The target was 2-amino-4-hydroxy-6-hydroxymethyldihydropteridine pyrophosphokinase from Bacteroidales.

Target sequence (residues unprefixed): MVYYINIGSNLGNRLMNLTRAVSAIEKKFGWFELSHHIESEPWGFDSKNRFLNVGMAFISEMQPMEVLAALQEIEASINTEKHRNPDGSYKDRVLDIDIMDVEGIIMDTPELTIPHPHLNDRPFFLEPYNELKNLINNNSL

Starting antibody Fv (heavy chain H:, light chain L:, each numbered sequentially): VH: QVQLVQSGAEVKKPGSSVKVSCKASGGSFSDYLMHWVRQAPGQGLEWIGRIRPKYGSTNYNQKFKGRATITADKSTSTAYMELSSLRSEDTAVYYCARDLNILGLGLEYWGQGTLVTVSS VL: QIQLTQSPSSLSASVGDRVTITCSASSSVFFMYWYQQKPGKAPKAWIYYTNTLASGVPSRFSGSGSGTDYTLTISSLQPEDFATYYCQQNTNKIYTFGGGTKVEIK

Structure prediction before any mutation:
């Protein structure tokens, strides 16, 4: 199955964080392709830090929930600062990893929705996703 | 510091093939895209294609599809570009170039160039 | 494949002049990259992803633009800036270069 993910960072050395994430995912799943990175505004929380996002595609026969767990582990290993605001929320994250789509899979569970519910209305998801689809469809992977 | 050292100049007849090498040192070879770019005398830069050496995955400029073959040998940290069915218009300096990092942030490192002359 | 048109193809300017080089894409691109090439030498990376100077590039250089229209500007031309400048894009991982702009010092 081809997995399409998005990797975002809005804190610290954003390019280094994306580089570490891509390397960790490659170590776990092997072969990959990347989109260009794109700079975007924060989504879904009140922050002024701009995101740097990249799309990544890889192949795995693991089930979507198993892949999600592996990606969450990688995300946690890179997010080395676990500070809480007084209300119990975390500070801005160094890194976010989202599953955008999985070829041939439709899921709608509390833990995971495939395709991502905002795939078509977040330019920082849709543009990388379309680039990856073109690369994979045109290059006879 | 990454260094790219290319094979020497070549003189070829029309209809033959050429294989140019690019040996990398001073950094990871297998994870980073290696590109081939050419420049005909007095002309601009023209991208031929690229490879990710670890997986052998390639992309080509459509102009060279079917004539260019890009390969890599991880054990020697060497990339190759072979161009077949040579014509006089293929006379150019051929460069290898590597992206800055795994994300592909621009062609930071360039080889010295290899002149390929195609003449009868 | 996305075509890049650089303008002008060549120019002559005096030391201290402001120089602007344009690069127009046939369709929208994510970023523009710029390279400097001196005669007999390999190109050097000059500007990454539209507006970030490569290491060692003087601050008199700047890049800007979005969509289809991009520029490289030299705020005060110096003798060492004579070279040919190329724009480049890699949207969809297909790389294309502009035709180059040769900058000559009067």

All structures and binding effects here were computed rather than measured, and they may be mistaken.

## Mutant 1

H:Y55K in CDR-H2 and L:K93S in CDR-L3 gave much lower predicted affinity than the start, the initial working design. H:Tyr55 had hydrogen-bonded to the target's Glu26 and Gly30 backbone while resting against Trp31 and Phe32, and L:Lys93 had touched Leu34, Ser35 and Leu135. The mutant could not be placed reliably, so losing the ring was only a plausible cause.

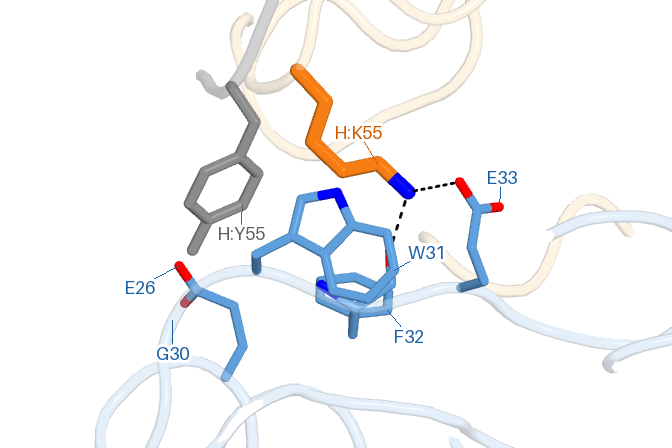
H:Y55K is shown with the old side chain gray, the new one orange, and target Glu26 and Gly30 to Glu33 blue. Dashes in these pictures mark polar contacts in a single prediction; only those that persist from model to model count as bonds in the text.

## Mutant 2

With H:Y55D and the CDR-L1 replacement L:F31H, predicted affinity was again far lower. No dependable complex emerged. Aspartate would bring a negative charge toward Glu26, while histidine may have weakened the contact L:Phe31 had made with His37.

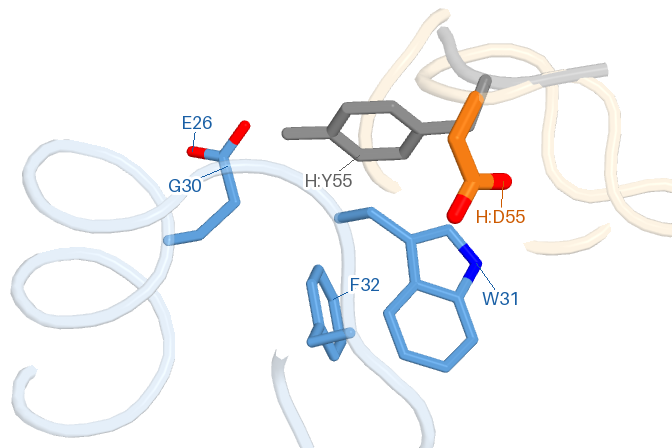
H:Y55D is overlaid on the earlier pose, beside target Glu26, Gly30, Trp31 and Phe32.

## Mutant 3

Pairing H:Y55H with H:L103F in CDR-H3 lowered predicted affinity. Histidine still met Trp31 and Phe32 but lost tyrosine's hydrogen bonds. Phenylalanine kept leucine's contacts with the helical Leu18, Thr19 and Val22 and also reached Leu15, Leu34 and Val54. Either the extra burial failed to repay the lost bonds, or the ring itself fitted poorly.

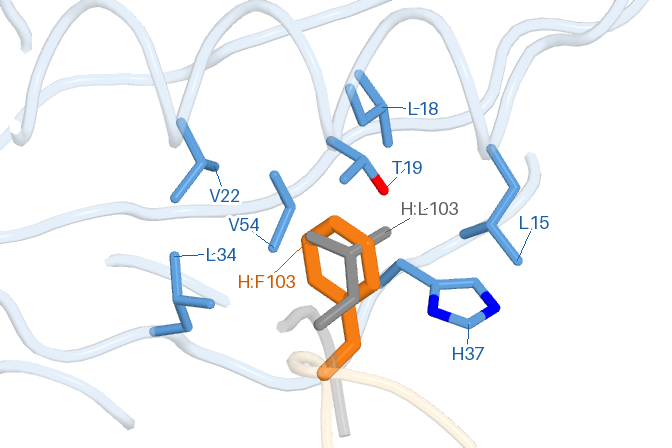
H:L103F appears among target Leu15, Leu18, Thr19, Val22, Leu34 and Val54.

## Mutant 4

Predicted affinity was higher with H:Y55W and L:N92G, and this mutant became the working design. Tryptophan kept the hydrogen bond to Glu26 but gave up Phe32 and the Gly30 backbone bond. In CDR-L3, L:Gly92 retained a backbone hydrogen bond to Glu131 and added another to His36, perhaps because glycine let the loop settle closer. Neither replacement was tested alone.

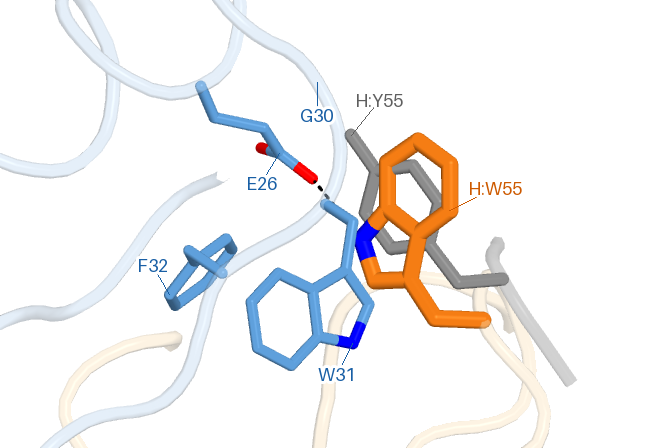
H:Y55W is drawn beside target Glu26, Gly30, Trp31 and Phe32.

## Mutant 5

H:D31H in CDR-H1, together with H:W55L, left predicted affinity lower than that of the new working design. Histidine exchanged a like-charge approach to Glu26 for a hydrogen bond, seemingly a useful trade. However, H:Leu55 touched only Trp31, and the salt bridge from H:Arg50 to Glu33 disappeared. These losses probably outweighed any gain.

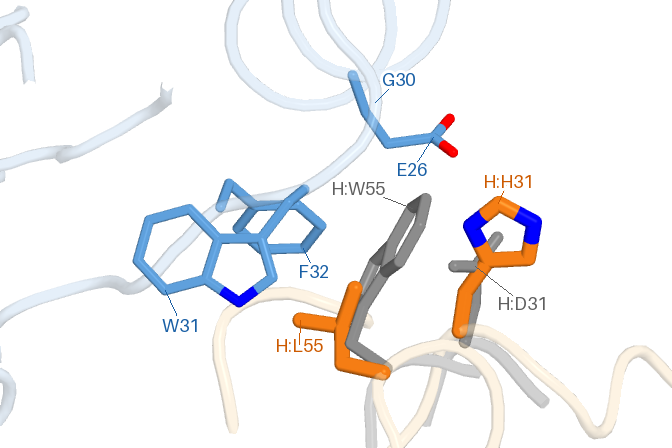
H:W55L and H:D31H appear with target Glu26, Gly30, Trp31 and Phe32.

## Mutant 6

Much lower predicted affinity followed H:R50H in CDR-H2 and H:L103W. The binding geometry was uncertain, but the shorter, mostly neutral histidine was unlikely to preserve arginine's salt bridge to Glu33. Tryptophan may also have been too bulky for leucine's place among Leu18, Thr19, Val22 and His37.

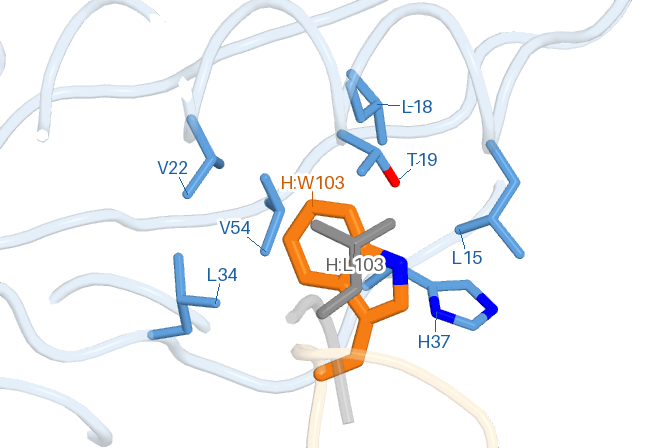
H:L103W is shown near target Leu18, Thr19, Val22 and His37.

## Mutant 7

H:L103W, this time with L:G92R, also made predicted affinity far lower. The model offered no trustworthy arrangement. A second setback with tryptophan suggested crowding at the helix, although arginine could equally have disturbed the backbone bonds from L:Gly92 to His36 and Glu131.

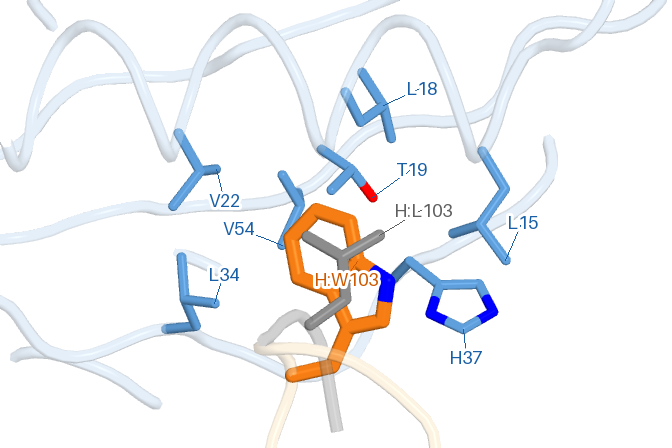
Target Leu15, Leu18, Val22, Leu34 and Val54 are drawn around H:L103W.

## Mutant 8

The mutant carrying H:S57I in CDR-H2 and L:G92S had much lower predicted affinity. Isoleucine leaned on Trp31, which serine had only grazed, but L:Ser92 lost glycine's backbone hydrogen bonds. The links from H:Arg50 to Glu33 and H:Trp55 to Glu26 also vanished, so a nonpolar contact apparently could not offset the polar losses.

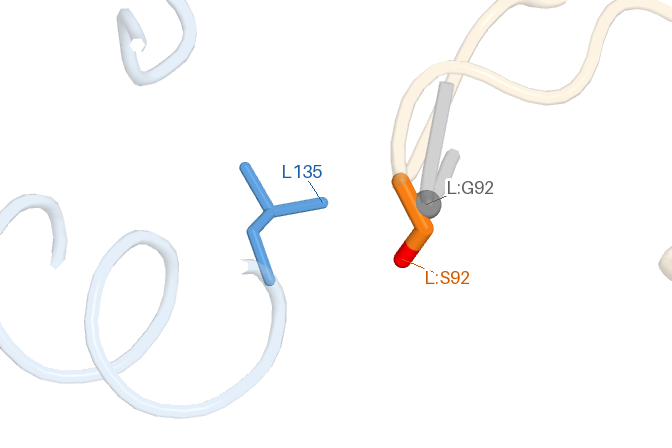
L:G92S appears near target Leu135, with the old binder superimposed on the new pose.

## Mutant 9

Predicted affinity fell steeply with H:T58S in CDR-H2 and H:L105H in CDR-H3. H:Thr58 had merely brushed Asn139, whereas H:Leu105 had lain against Leu15 and His37. Putting polar histidine beside Leu15 seemed the likelier problem, though there was no reliable structure to support this.

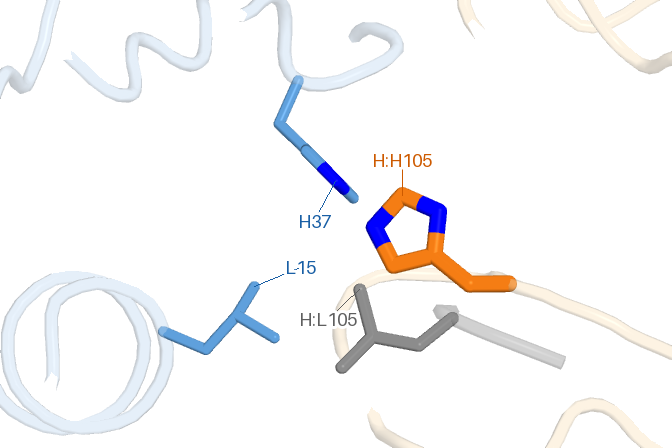
H:L105H is drawn with target Leu15 and His37.

## Mutant 10

Combining H:T58S with L:F30R in CDR-L1 gave far lower predicted affinity. H:Ser58 remained peripheral. L:Phe30 had contacted Ile38 and Glu127, while arginine met His36 and formed a salt bridge with Glu127. Meanwhile H:Leu103 lost Leu18 and Val22, and L:Phe31 lost Leu52, suggesting that hydrophobic packing mattered more than the new charge pair.

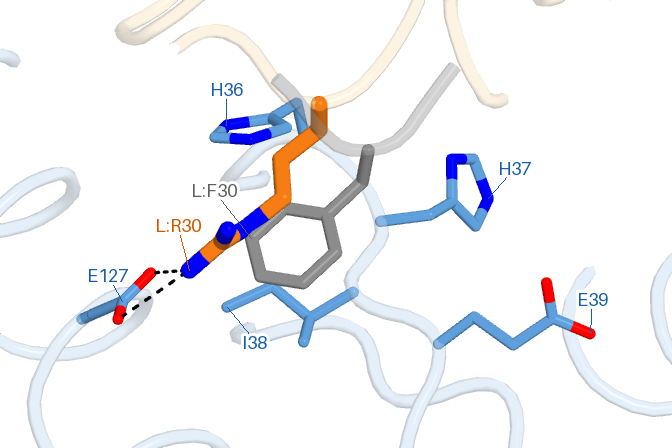
L:F30R is shown beside target His36 to Glu39 and Glu127.

## Mutant 11

After H:D31Y and H:L103S, predicted affinity was much lower. Tyrosine removed a negative charge near Glu26, but small, polar serine could hardly cover Leu18 and Val22 as leucine had. This remained an inference, since the mutant's position on the target was unresolved.

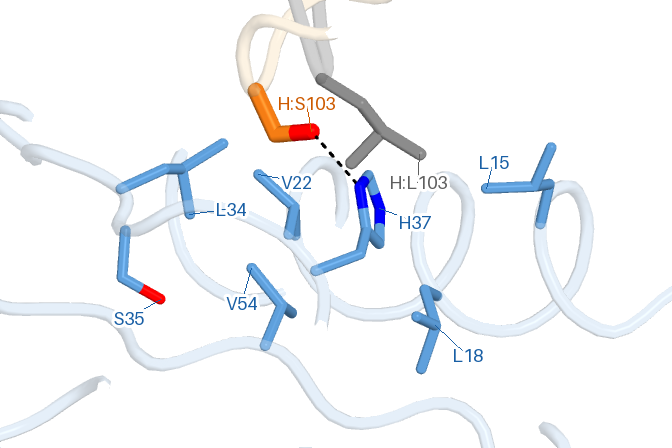
H:L103S appears with target Leu15, Leu18, Val22, Leu34 and His37.

## Mutant 12

H:W55I and L:F31T sharply lowered predicted affinity. Isoleucine only skimmed Glu26, and threonine gave up phenylalanine's contacts with His37, Ile38, Glu39 and Leu52. The antibody shifted, with H:Arg52 pairing with Glu26 and H:Arg50 leaving Glu33. One or both rings had probably helped fix its orientation.

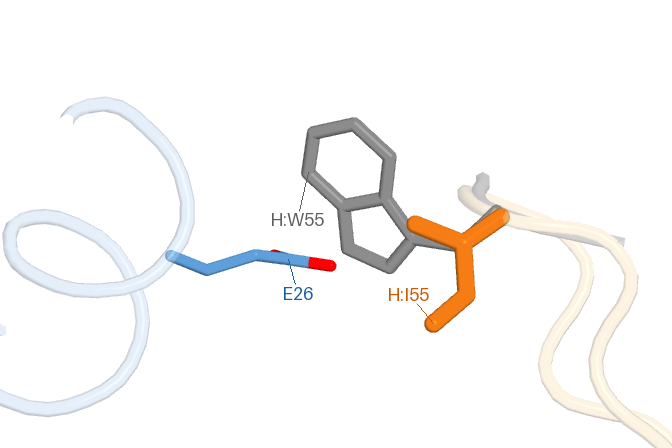
H:W55I is shown near target Glu26, with the old binder overlaid on the new pose.

## Mutant 13

For H:L103H with L:Y49W in CDR-L2, predicted affinity was far lower. Both original residues had faced the same helix, with L:Tyr49 against Leu15. No convincing complex was obtained, but added polarity at H:103 or added bulk at L:49 could have spoiled the fit to this largely nonpolar surface.

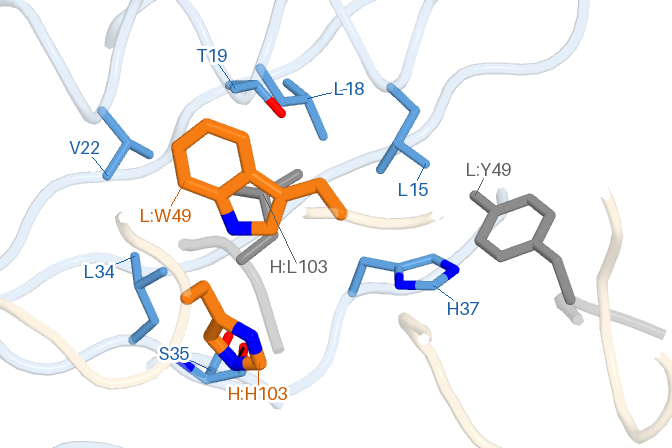
H:L103H and L:Y49W are drawn with target Leu15, Leu18, Thr19, Val22 and His37.

## Mutant 14

H:W55Y and L:K93G produced higher predicted affinity, and both entered the working design. The restored tyrosine kept the Glu26 bond and regained Phe32 and the Gly30 backbone bond. Nearby, Glu33 gained a salt bridge from H:Arg52 and a hydrogen bond from H:Ser57. These gains may have outweighed the loss of lysine's packing against Ser35, His36 and Leu135, along with some H:Leu103 contacts.

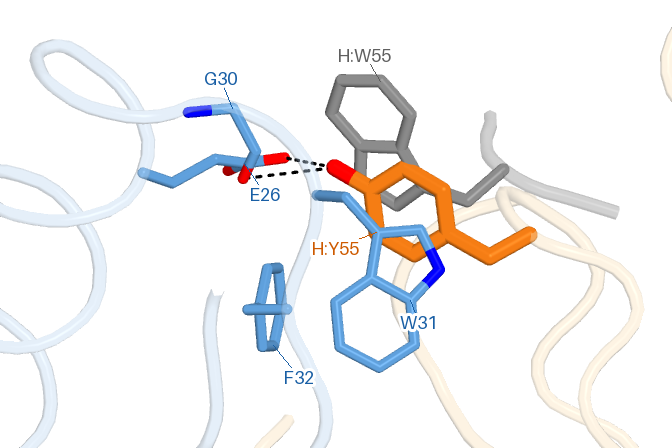
H:W55Y appears beside target Glu26, Gly30, Trp31 and Phe32.

## Mutant 15

With H:G104D in CDR-H3 and L:G93L, predicted affinity was higher still, and both replacements were kept. Leucine lay against Ser35, His36, Glu131 and Leu135, plausibly filling space that glycine had left empty. H:Gly104 had made only glancing contact with His36 and His37, and aspartate sat near the like-charged Glu33. Its contacts explained no benefit, and the two effects were not separated.

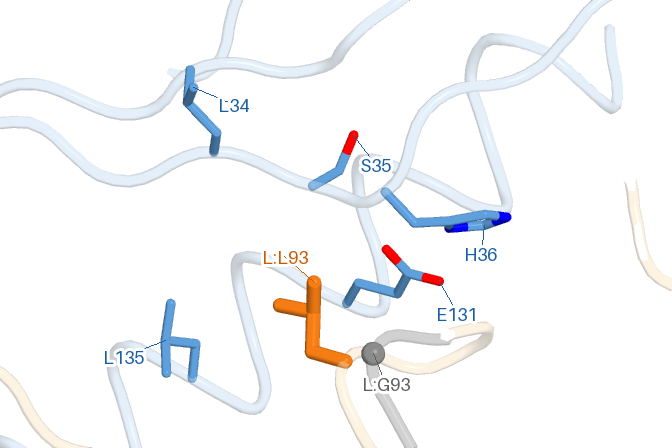
L:G93L is shown among target Leu34, Ser35, His36, Glu131 and Leu135.

## Mutant 16

H:R52Y in CDR-H2 and L:N90S in CDR-L3 brought predicted affinity far below that of the working design. H:Arg52 had rested on Phe32 and paired with Glu33, whereas L:Asn90 had scarcely reached His36. Losing the salt bridge was a reasonable explanation, although the new contacts could not be modelled with confidence.

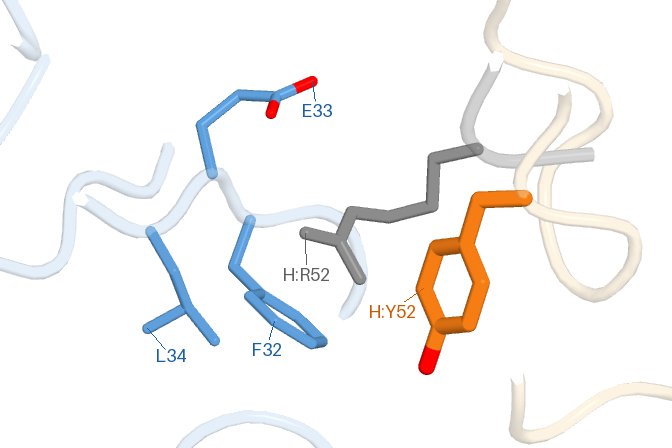
H:R52Y is drawn beside target Phe32, Glu33 and Leu34.

## What the predictions favored

Mutant 15 was the best design overall, with much higher predicted affinity than the start and a confidently modelled interface. It carried H:G104D, L:N92G and L:K93L, with H:55 back at its original tyrosine.

Final sequence: VH: QVQLVQSGAEVKKPGSSVKVSCKASGGSFSDYLMHWVRQAPGQGLEWIGRIRPKYGSTNYNQKFKGRATITADKSTSTAYMELSSLRSEDTAVYYCARDLNILDLGLEYWGQGTLVTVSS VL: QIQLTQSPSSLSASVGDRVTITCSASSSVFFMYWYQQKPGKAPKAWIYYTNTLASGVPSRFSGSGSGTDYTLTISSLQPEDFATYYCQQNTGLIYTFGGGTKVEIK

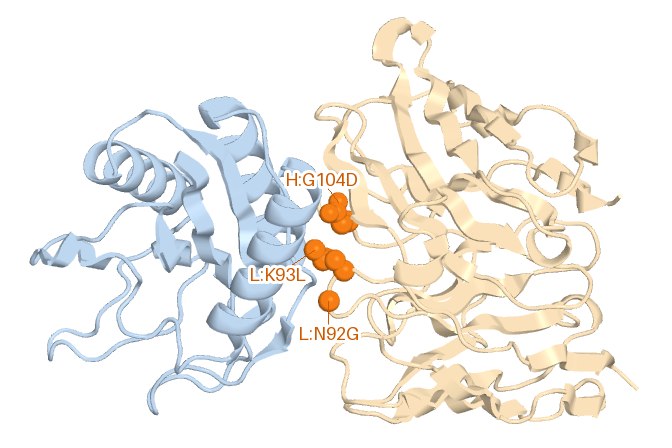
The whole final complex is shown with the target pale blue, the binder pale orange and side chains that differ from the start as orange spheres.

Around the target's Glu26 and Glu33, the predictions favored positive charges and hydrogen-bond donors. H:Lys54 paired with Glu26, while H:Arg50, H:Arg52 and H:Ser57 engaged Glu33. H:55 was best served by a large aromatic donor, tyrosine or tryptophan, able both to bond to Glu26 and to cover the loop at Trp31.

Along the helix from Leu15 to Val22, they favored medium-sized aliphatic side chains: H:Ile102, H:Leu103 and H:Leu105. The rings of L:Phe30, L:Phe31 and L:Tyr49 suited the patch around His37, Ile38 and Leu52. In CDR-L3, the preferred combination was glycine at L:92, with its backbone bonded to Glu131, and leucine at L:93 against Ser35 and Leu135.

The predictions disfavored mutants with smaller or charged residues at H:55, aromatic or polar residues at H:103, serine or arginine at L:92, or loss of the CDR-H2 arginines or CDR-L1 phenylalanines. Because replacements always came in pairs, these preferences were inferences, best supported at the repeatedly varied H:55 and H:103.